Side-chain swaps in a minibinder against a Metallosphaera beta-lactamase domain protein

The target was a beta-lactamase domain protein from Metallosphaera: MSIARIAKGVYMVAGKTYGYLANSYLIESEDTFYLVDTGGNEQPTELLRNVLEIAKEKTKSMNVILTSCLRDAAAGAKFLVDMINARIIIHERDSTGLRMGSCAKEEYPATSPFMVIREKKTRLGNLEIIRSSSPTQGSIILRNNDSLFVGASRLTPFDPKIKYIFGLYEYKRY

The starting minibinder had this sequence: MKKITAELTLKSGEKKKIDVEIDDSLKPEDRMGYLVTQLWDQVYQEQGEEVEDKFFEKFPEIKKEFDEEMKKLFE

Co-folded model of the target and the binder:
Amino acid sequence: MSIARIAKGVYMVAGKTYGYLANSYLIESEDTFYLVDTGGNEQPTELLRNVLEIAKEKTKSMNVILTSCLRDAAAGAKFLVDMINARIIIHERDSTGLRMGSCAKEEYPATSPFMVIREKKTRLGNLEIIRSSSPTQGSIILRNNDSLFVGASRLTPFDPKIKYIFGLYEYKRY
Amino acid sequence: MKKITAELTLKSGEKKKIDVEIDDSLKPEDRMGYLVTQLWDQVYQEQGEEVEDKFFEKFPEIKKEFDEEMKKLFE
Repeated sequence: MSIARIAKGVYMVAGKTYGYLANSYLIESEDTFYLVDTGGNEQPTELLRNVLEIAKEKTKSMNVILTSCLRDAAAGAKFLVDMINARIIIHERDSTGLRMGSCAKEEYPATSPFMVIREKKTRLGNLEIIRSSSPTQGSIILRNNDSLFVGASRLTPFDPKIKYIFGLYEYKRY
Repeated sequence: MKKITAELTLKSGEKKKIDVEIDDSLKPEDRMGYLVTQLWDQVYQEQGEEVEDKFFEKFPEIKKEFDEEMKKLFE
């Protein structure tokens, strides 16, 4: 399978084309990579292979940002911690779900986050992080340039500079 | 606090009875999110998007409020 670069500095590393239940994206921002969500799979081997192909040596201890504790976002987090020493980042209001491996009636392998975000709005490098509080209390949206990463949050574009909305189940170009 | 009960018919033909609250004691930024959280908590995760869509089709004024609050997140 070939890896799709779907926007400048954005690669889809999991989704239906890889047999996954949910999308996961790799963001290249300056000399840093961020993995967004884990594909809704407890052992996302194909996702990891795609990440290794793109990020190579920068795959080790990669920052992994979970847009929520939903299984479709978080299920592969434990696997990535075990395989690449991933640094899991999640909002505080969803961190209990991750630590329990239980969120919205779904269970998955638990892990502890490397970092919790407590603010309503903050930055991680060039990424803006905003708590949307939907569909979980700790749901977040990321912004990198003209792209939004919305997880399962339902959002209509509001800013004409936004060209892409990347979600857990689909993405759209505007 | 306003309570809403509704029956939604899913694409499968399954009928879902849902109960949600609009909790005016919450900050505006959390109020609409909490409504959506309640929807997803009453169904399986794979049904969440459809239930949300069907609910908003039935209550378009609530959809307007949700969209307005989502826009405010980005100022």

All structures and binding outcomes described here were predicted by computation, and none was measured.

The first variant, E29D+E52K, scored far below the starting binder, which remained the parent sequence. Binder E29 had rested against target K120, and binder E52 against target R154, but the variant could not be placed reliably. A lysine beside an arginine may have caused repulsion, although the shorter reach of aspartate could also have mattered.

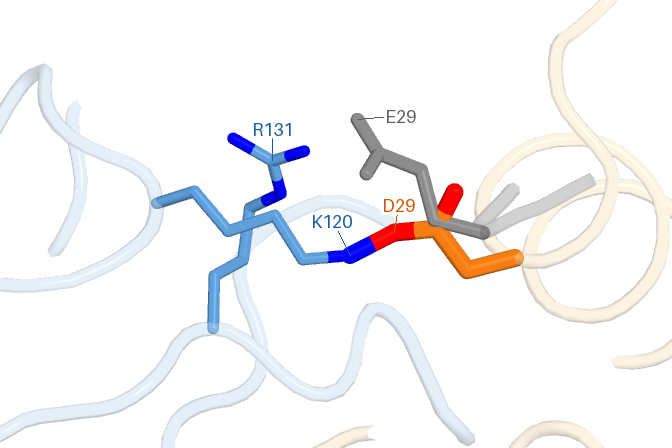
Binder E29D is shown with target K120 and R131, with the old side chain gray, the new one orange and target residues blue. Here and below, any dashes link polar atoms that lie close in one sampled model; the discussion ignores those that don't recur across predictions.

T37M+W40F+K72W was a much poorer predicted binder. In the parent, T37 hydrogen-bonded to the backbone of target P135, W40 lay against target L70 and P135, and K72 had no lasting partner. No trustworthy binding geometry emerged after the swaps. Methionine lacks the hydroxyl and phenylalanine offers a smaller ring, so either could have loosened this patch.

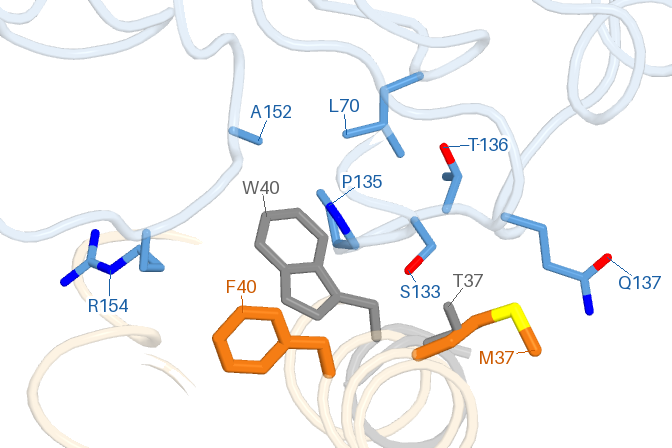
Binder T37M and W40F are overlaid on the parent's pose, near target L70 and P135.

With V51K+K54F+M70L, predicted affinity was far lower, and the binder's placement became uncertain. Of the original residues, only M70 had a steady contact, with target L155. Branched leucine may have fitted less well than flexible methionine, or the other swaps may have disturbed the binder's second helix.

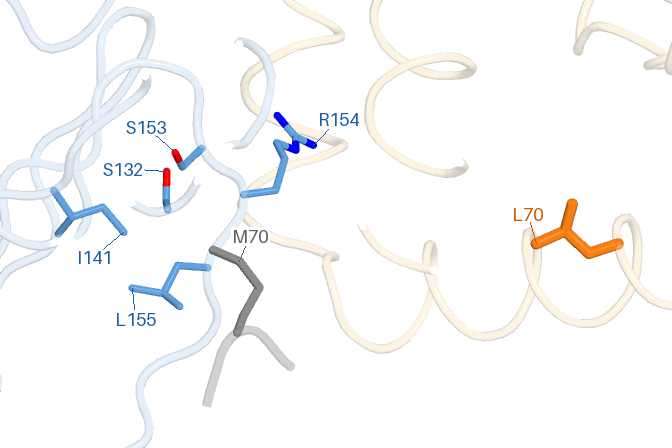
Binder M70L is overlaid on the parent's pose, near target I141 and L155.

E29Y+D30S+E49L underperformed badly in silico and gave no dependable model of the complex. It removed three binder acids: E29 had touched target K120, D30 had formed salt bridges with target R93 and R131, and E49 had paired with target R154 while lying against Y169. Losing so much charge complementarity was a plausible cause.

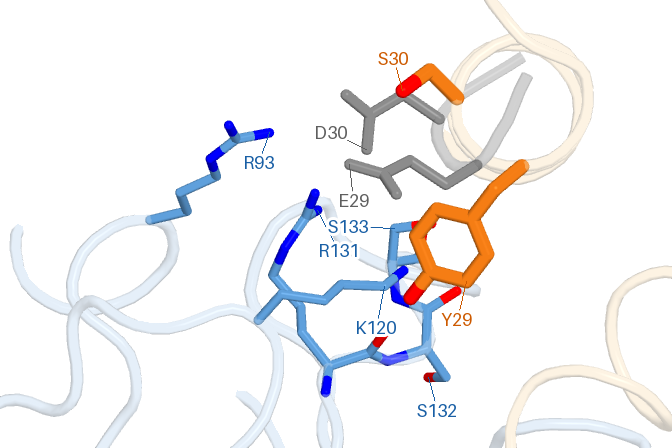
Binder E29Y and D30S are overlaid on the parent's pose, with target R93, K120 and R131.

D30K+V36N was predicted to be very harmful. Binder D30, the partner of target R93 and R131, became positive, while V36, which had covered target P135, became polar. Both changes seemed chemically ill suited, but without a reliable structure or single swaps, their effects could not be separated.

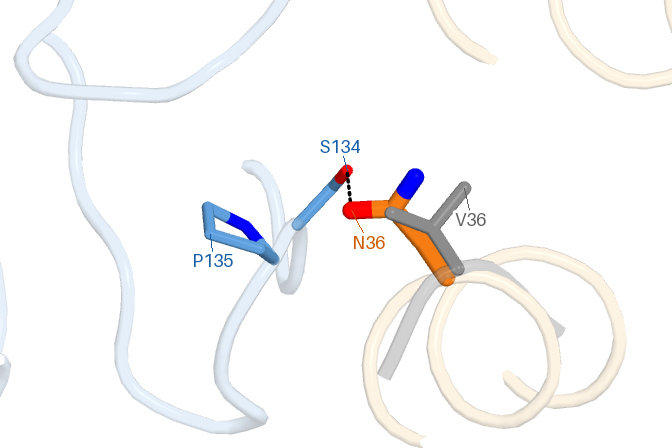
Binder V36N appears beside target S134 and P135.

Q42N+K72E scored far below the parent sequence. Binder position 42 only grazed target K105 before and after, and position 72 had no stable contact in either form. Elsewhere, binder F66 and L73 lost their packing against target S134 and S132, respectively, while other contacts appeared. These shifts did not readily explain so large a drop.

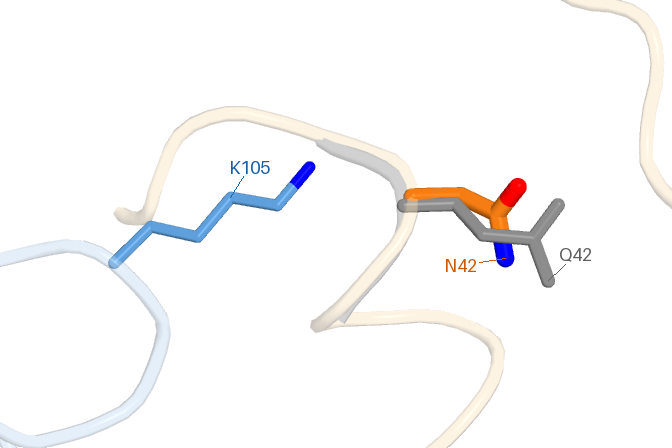
Binder Q42N is shown with target K105.

Predicted affinity was lower for D41K+M70E. Binder position 41 stayed at the fringe of target A104 and K105. The new E70 still lay against target L155, but binder F74 lost contact with target I141. A carboxylate beside a hydrophobic patch may have been costly, as may a lysine near another lysine.

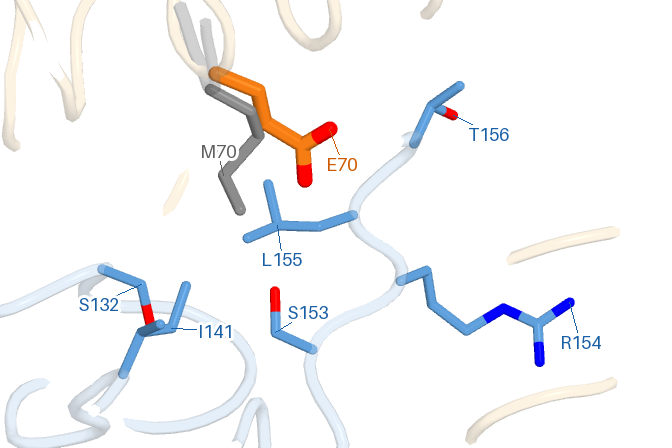
Binder M70E is drawn with target residues including I141 and L155.

V43Q+D53N proved a far poorer predicted binder. Binder position 43 lost its faint touch on target K105, and at position 53 a salt bridge with target R154 became a hydrogen bond. New contacts elsewhere, including binder W40 against target A152, did not compensate. The charge on D53 may have mattered, though it was never tested alone.

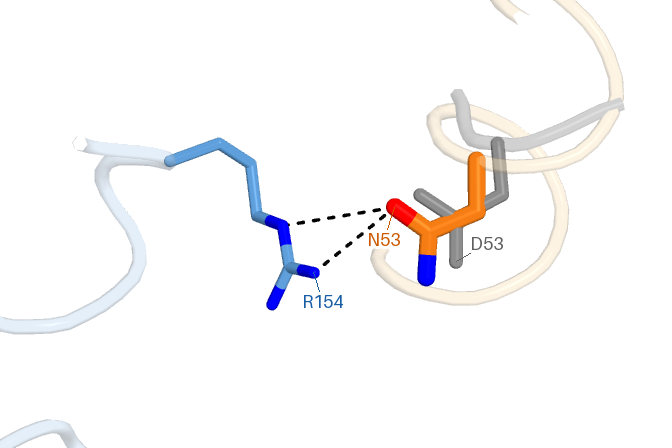
Binder D53N appears with target R154.

D41E+F66L underperformed by a wide margin in silico. The longer binder E41 reached target A104, whereas L66 lost the contact that phenylalanine had made with target S134. This suggested a use for an aromatic ring at 66, without ruling out a cost from the glutamate.

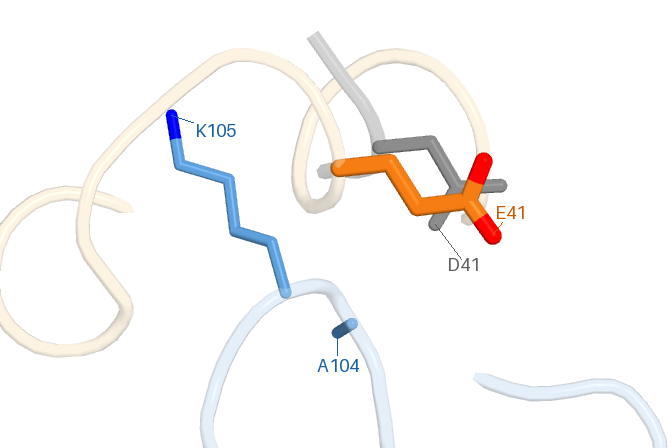
Binder D41E is shown beside target A104 and K105.

T37S+Y44D scored above the starting design and became the parent sequence. Binder S37 gave up threonine's hydrogen bond to the backbone of target P135 and only skimmed that loop. At binder position 44, a light touch on target E106 shifted to K105. An acid near that lysine may have helped, but such faint contacts left the gain largely unexplained.

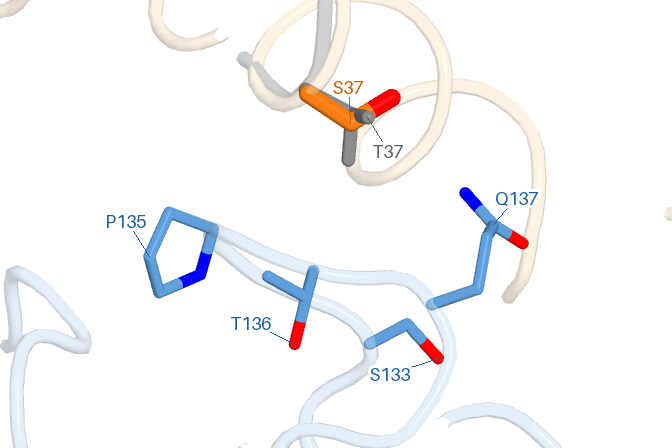
Binder T37S is drawn with target S133, P135, T136 and Q137.

On this new parent, G33T+E49Y was predicted to be harmful. Binder T33 settled against target S133 and S134, which glycine had hardly reached. Binder Y49 kept contact with target R154 and Y169 and hydrogen-bonded to the backbone of target A152, but lost the salt bridge. Although binder E52 took over pairing with R154, the added contacts brought no net benefit.

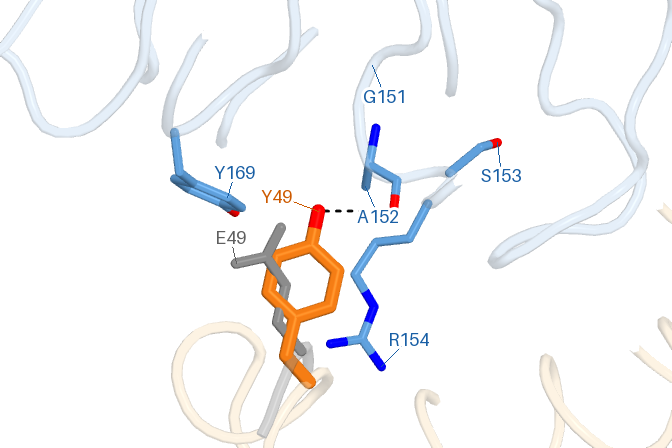
Binder E49Y appears among target residues including A152, R154 and Y169.

Predicted affinity was higher with D41N+F66Y, and both swaps were carried forward. Binder N41 remained marginal to target A104 and K105. Binder Y66 traded phenylalanine's contact with target S134 for packing against target R154 and a hydrogen bond to its backbone. The added hydroxyl offered a likely explanation, though N41 could have contributed.

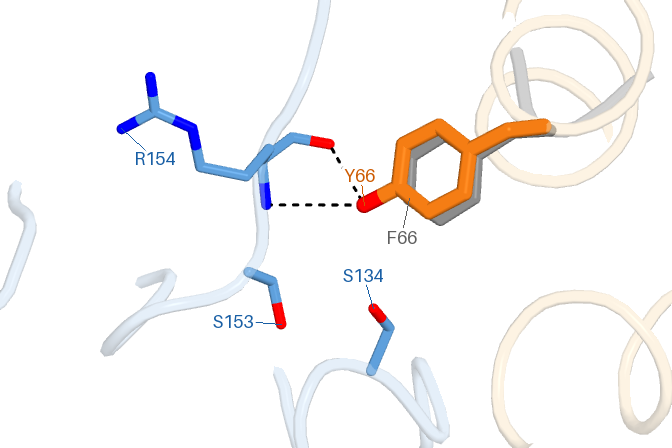
Binder F66Y is shown with target S134, S153 and R154.

K16V+E52Q was predicted to be harmless, scoring about level with the parent sequence, which was retained. Binder position 16 had no persistent target contact either way, and Q52 only brushed target S134 and R154, where glutamate had leaned on the arginine. This particular acid therefore seemed dispensable.

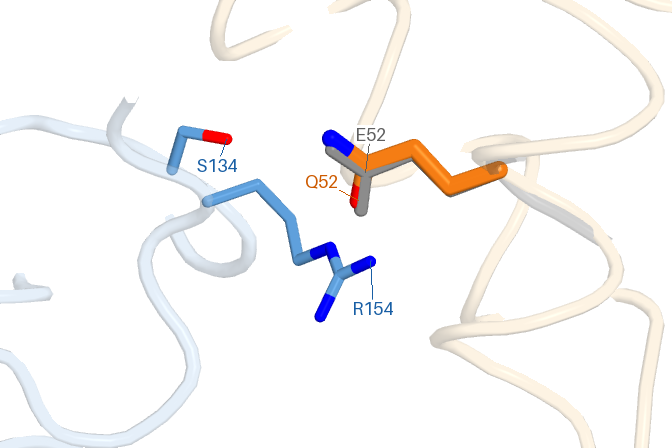
Binder E52Q appears beside target S134 and R154.

Q42E+Y66Q was a poorer predicted binder. Binder position 42 still scarcely reached target K105. Binder Q66 lost both the packing and the backbone hydrogen bond at target R154, and binder F74 slipped off target L155. Glutamine can donate hydrogen bonds, but perhaps a rigid ring was needed to position the donor.

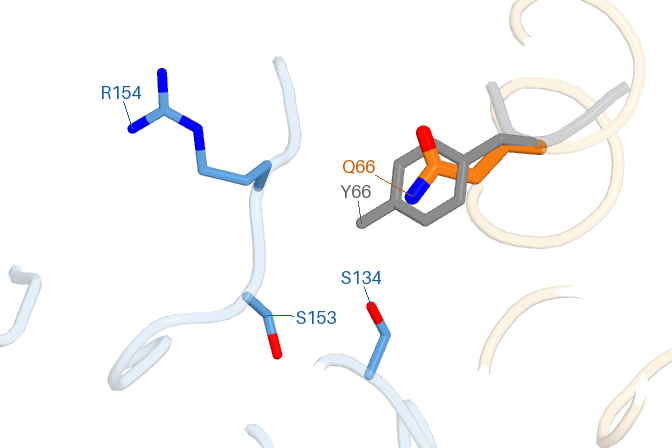
Binder Y66Q is drawn with target S134, S153 and R154.

G48A+E52Q+K71R outperformed the parent sequence in silico and replaced it. Binder R71 lay against target F158, whereas the parent's lysine had no steady partner. Binder A48, like glycine, made no lasting contact but may have stabilized its helix, and Q52 eased away from target R154. Elsewhere, binder D44 gained a salt bridge with target K105, and binder Q45 rearranged its contacts. Since E52Q had appeared in a neutral variant, the other swaps were likelier contributors, though neither was isolated.

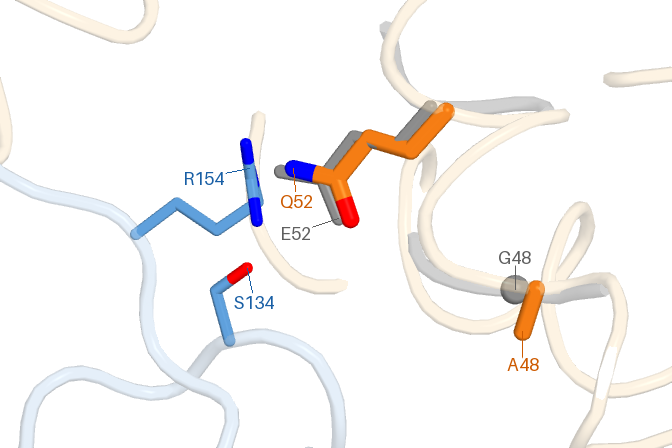
Binder E52Q and G48A are shown with target S134 and R154.

E46D+Y66F scored below that parent. The shorter binder D46 lost glutamate's salt bridge with target R71, although it also escaped the like charge of target E106. Binder F66 rested against target S134 and R154 but could not make tyrosine's hydrogen bond to the backbone. Either lost polar interaction could have accounted for the decline.

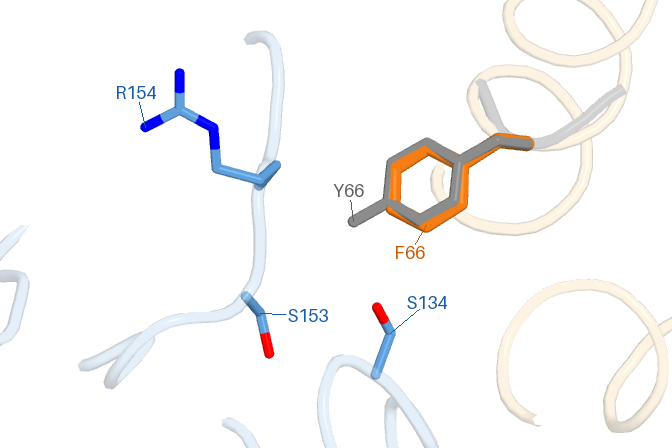
Binder Y66F appears with target S134, S153 and R154.

The best design overall thus carried T37S+D41N+Y44D+G48A+E52Q+F66Y+K71R. It was a far better predicted binder than the start, with a confidently modelled interface and this sequence: MKKITAELTLKSGEKKKIDVEIDDSLKPEDRMGYLVSQLWNQVDQEQAEEVQDKFFEKFPEIKKEYDEEMRKLFE

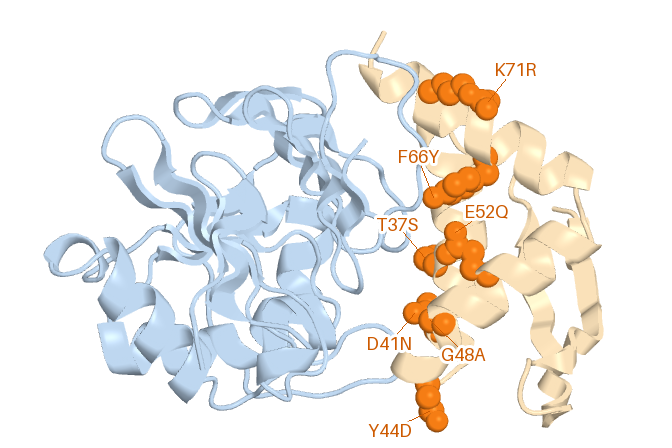
The whole final complex is shown with the target pale blue, the binder pale orange and side chains that differ from the start as orange spheres.

Taken together, the predictions favored acids that could reach the target's basic residues: binder E29 with target K120, D30 with R93 and R131, D44 with K105, E46 with target R71, and both E49 and D53 with R154. They also favored nonpolar cover, with binder V36 and W40 over target P135, binder L73 against target I130, and binder F74 among target I130, I141, L148 and L155. Binder Q45 supplied packing and hydrogen bonds around target D72 and E106, although it, L73 and F74 were never varied.

At binder position 66 the preferred side chain was tyrosine, whose ring could carry a hydroxyl to the backbone of target R154. Serine at 37, asparagine at 41, alanine at 48 and arginine at 71 all accompanied predicted gains, and position 52 tolerated a neutral amide. Because every variant combined swaps, these preferences remained inferences. The predictions argued against shortening, neutralizing or reversing the salt-bridging acids, putting polar groups at binder positions 36 and 70, shrinking W40, and removing the ring at 66.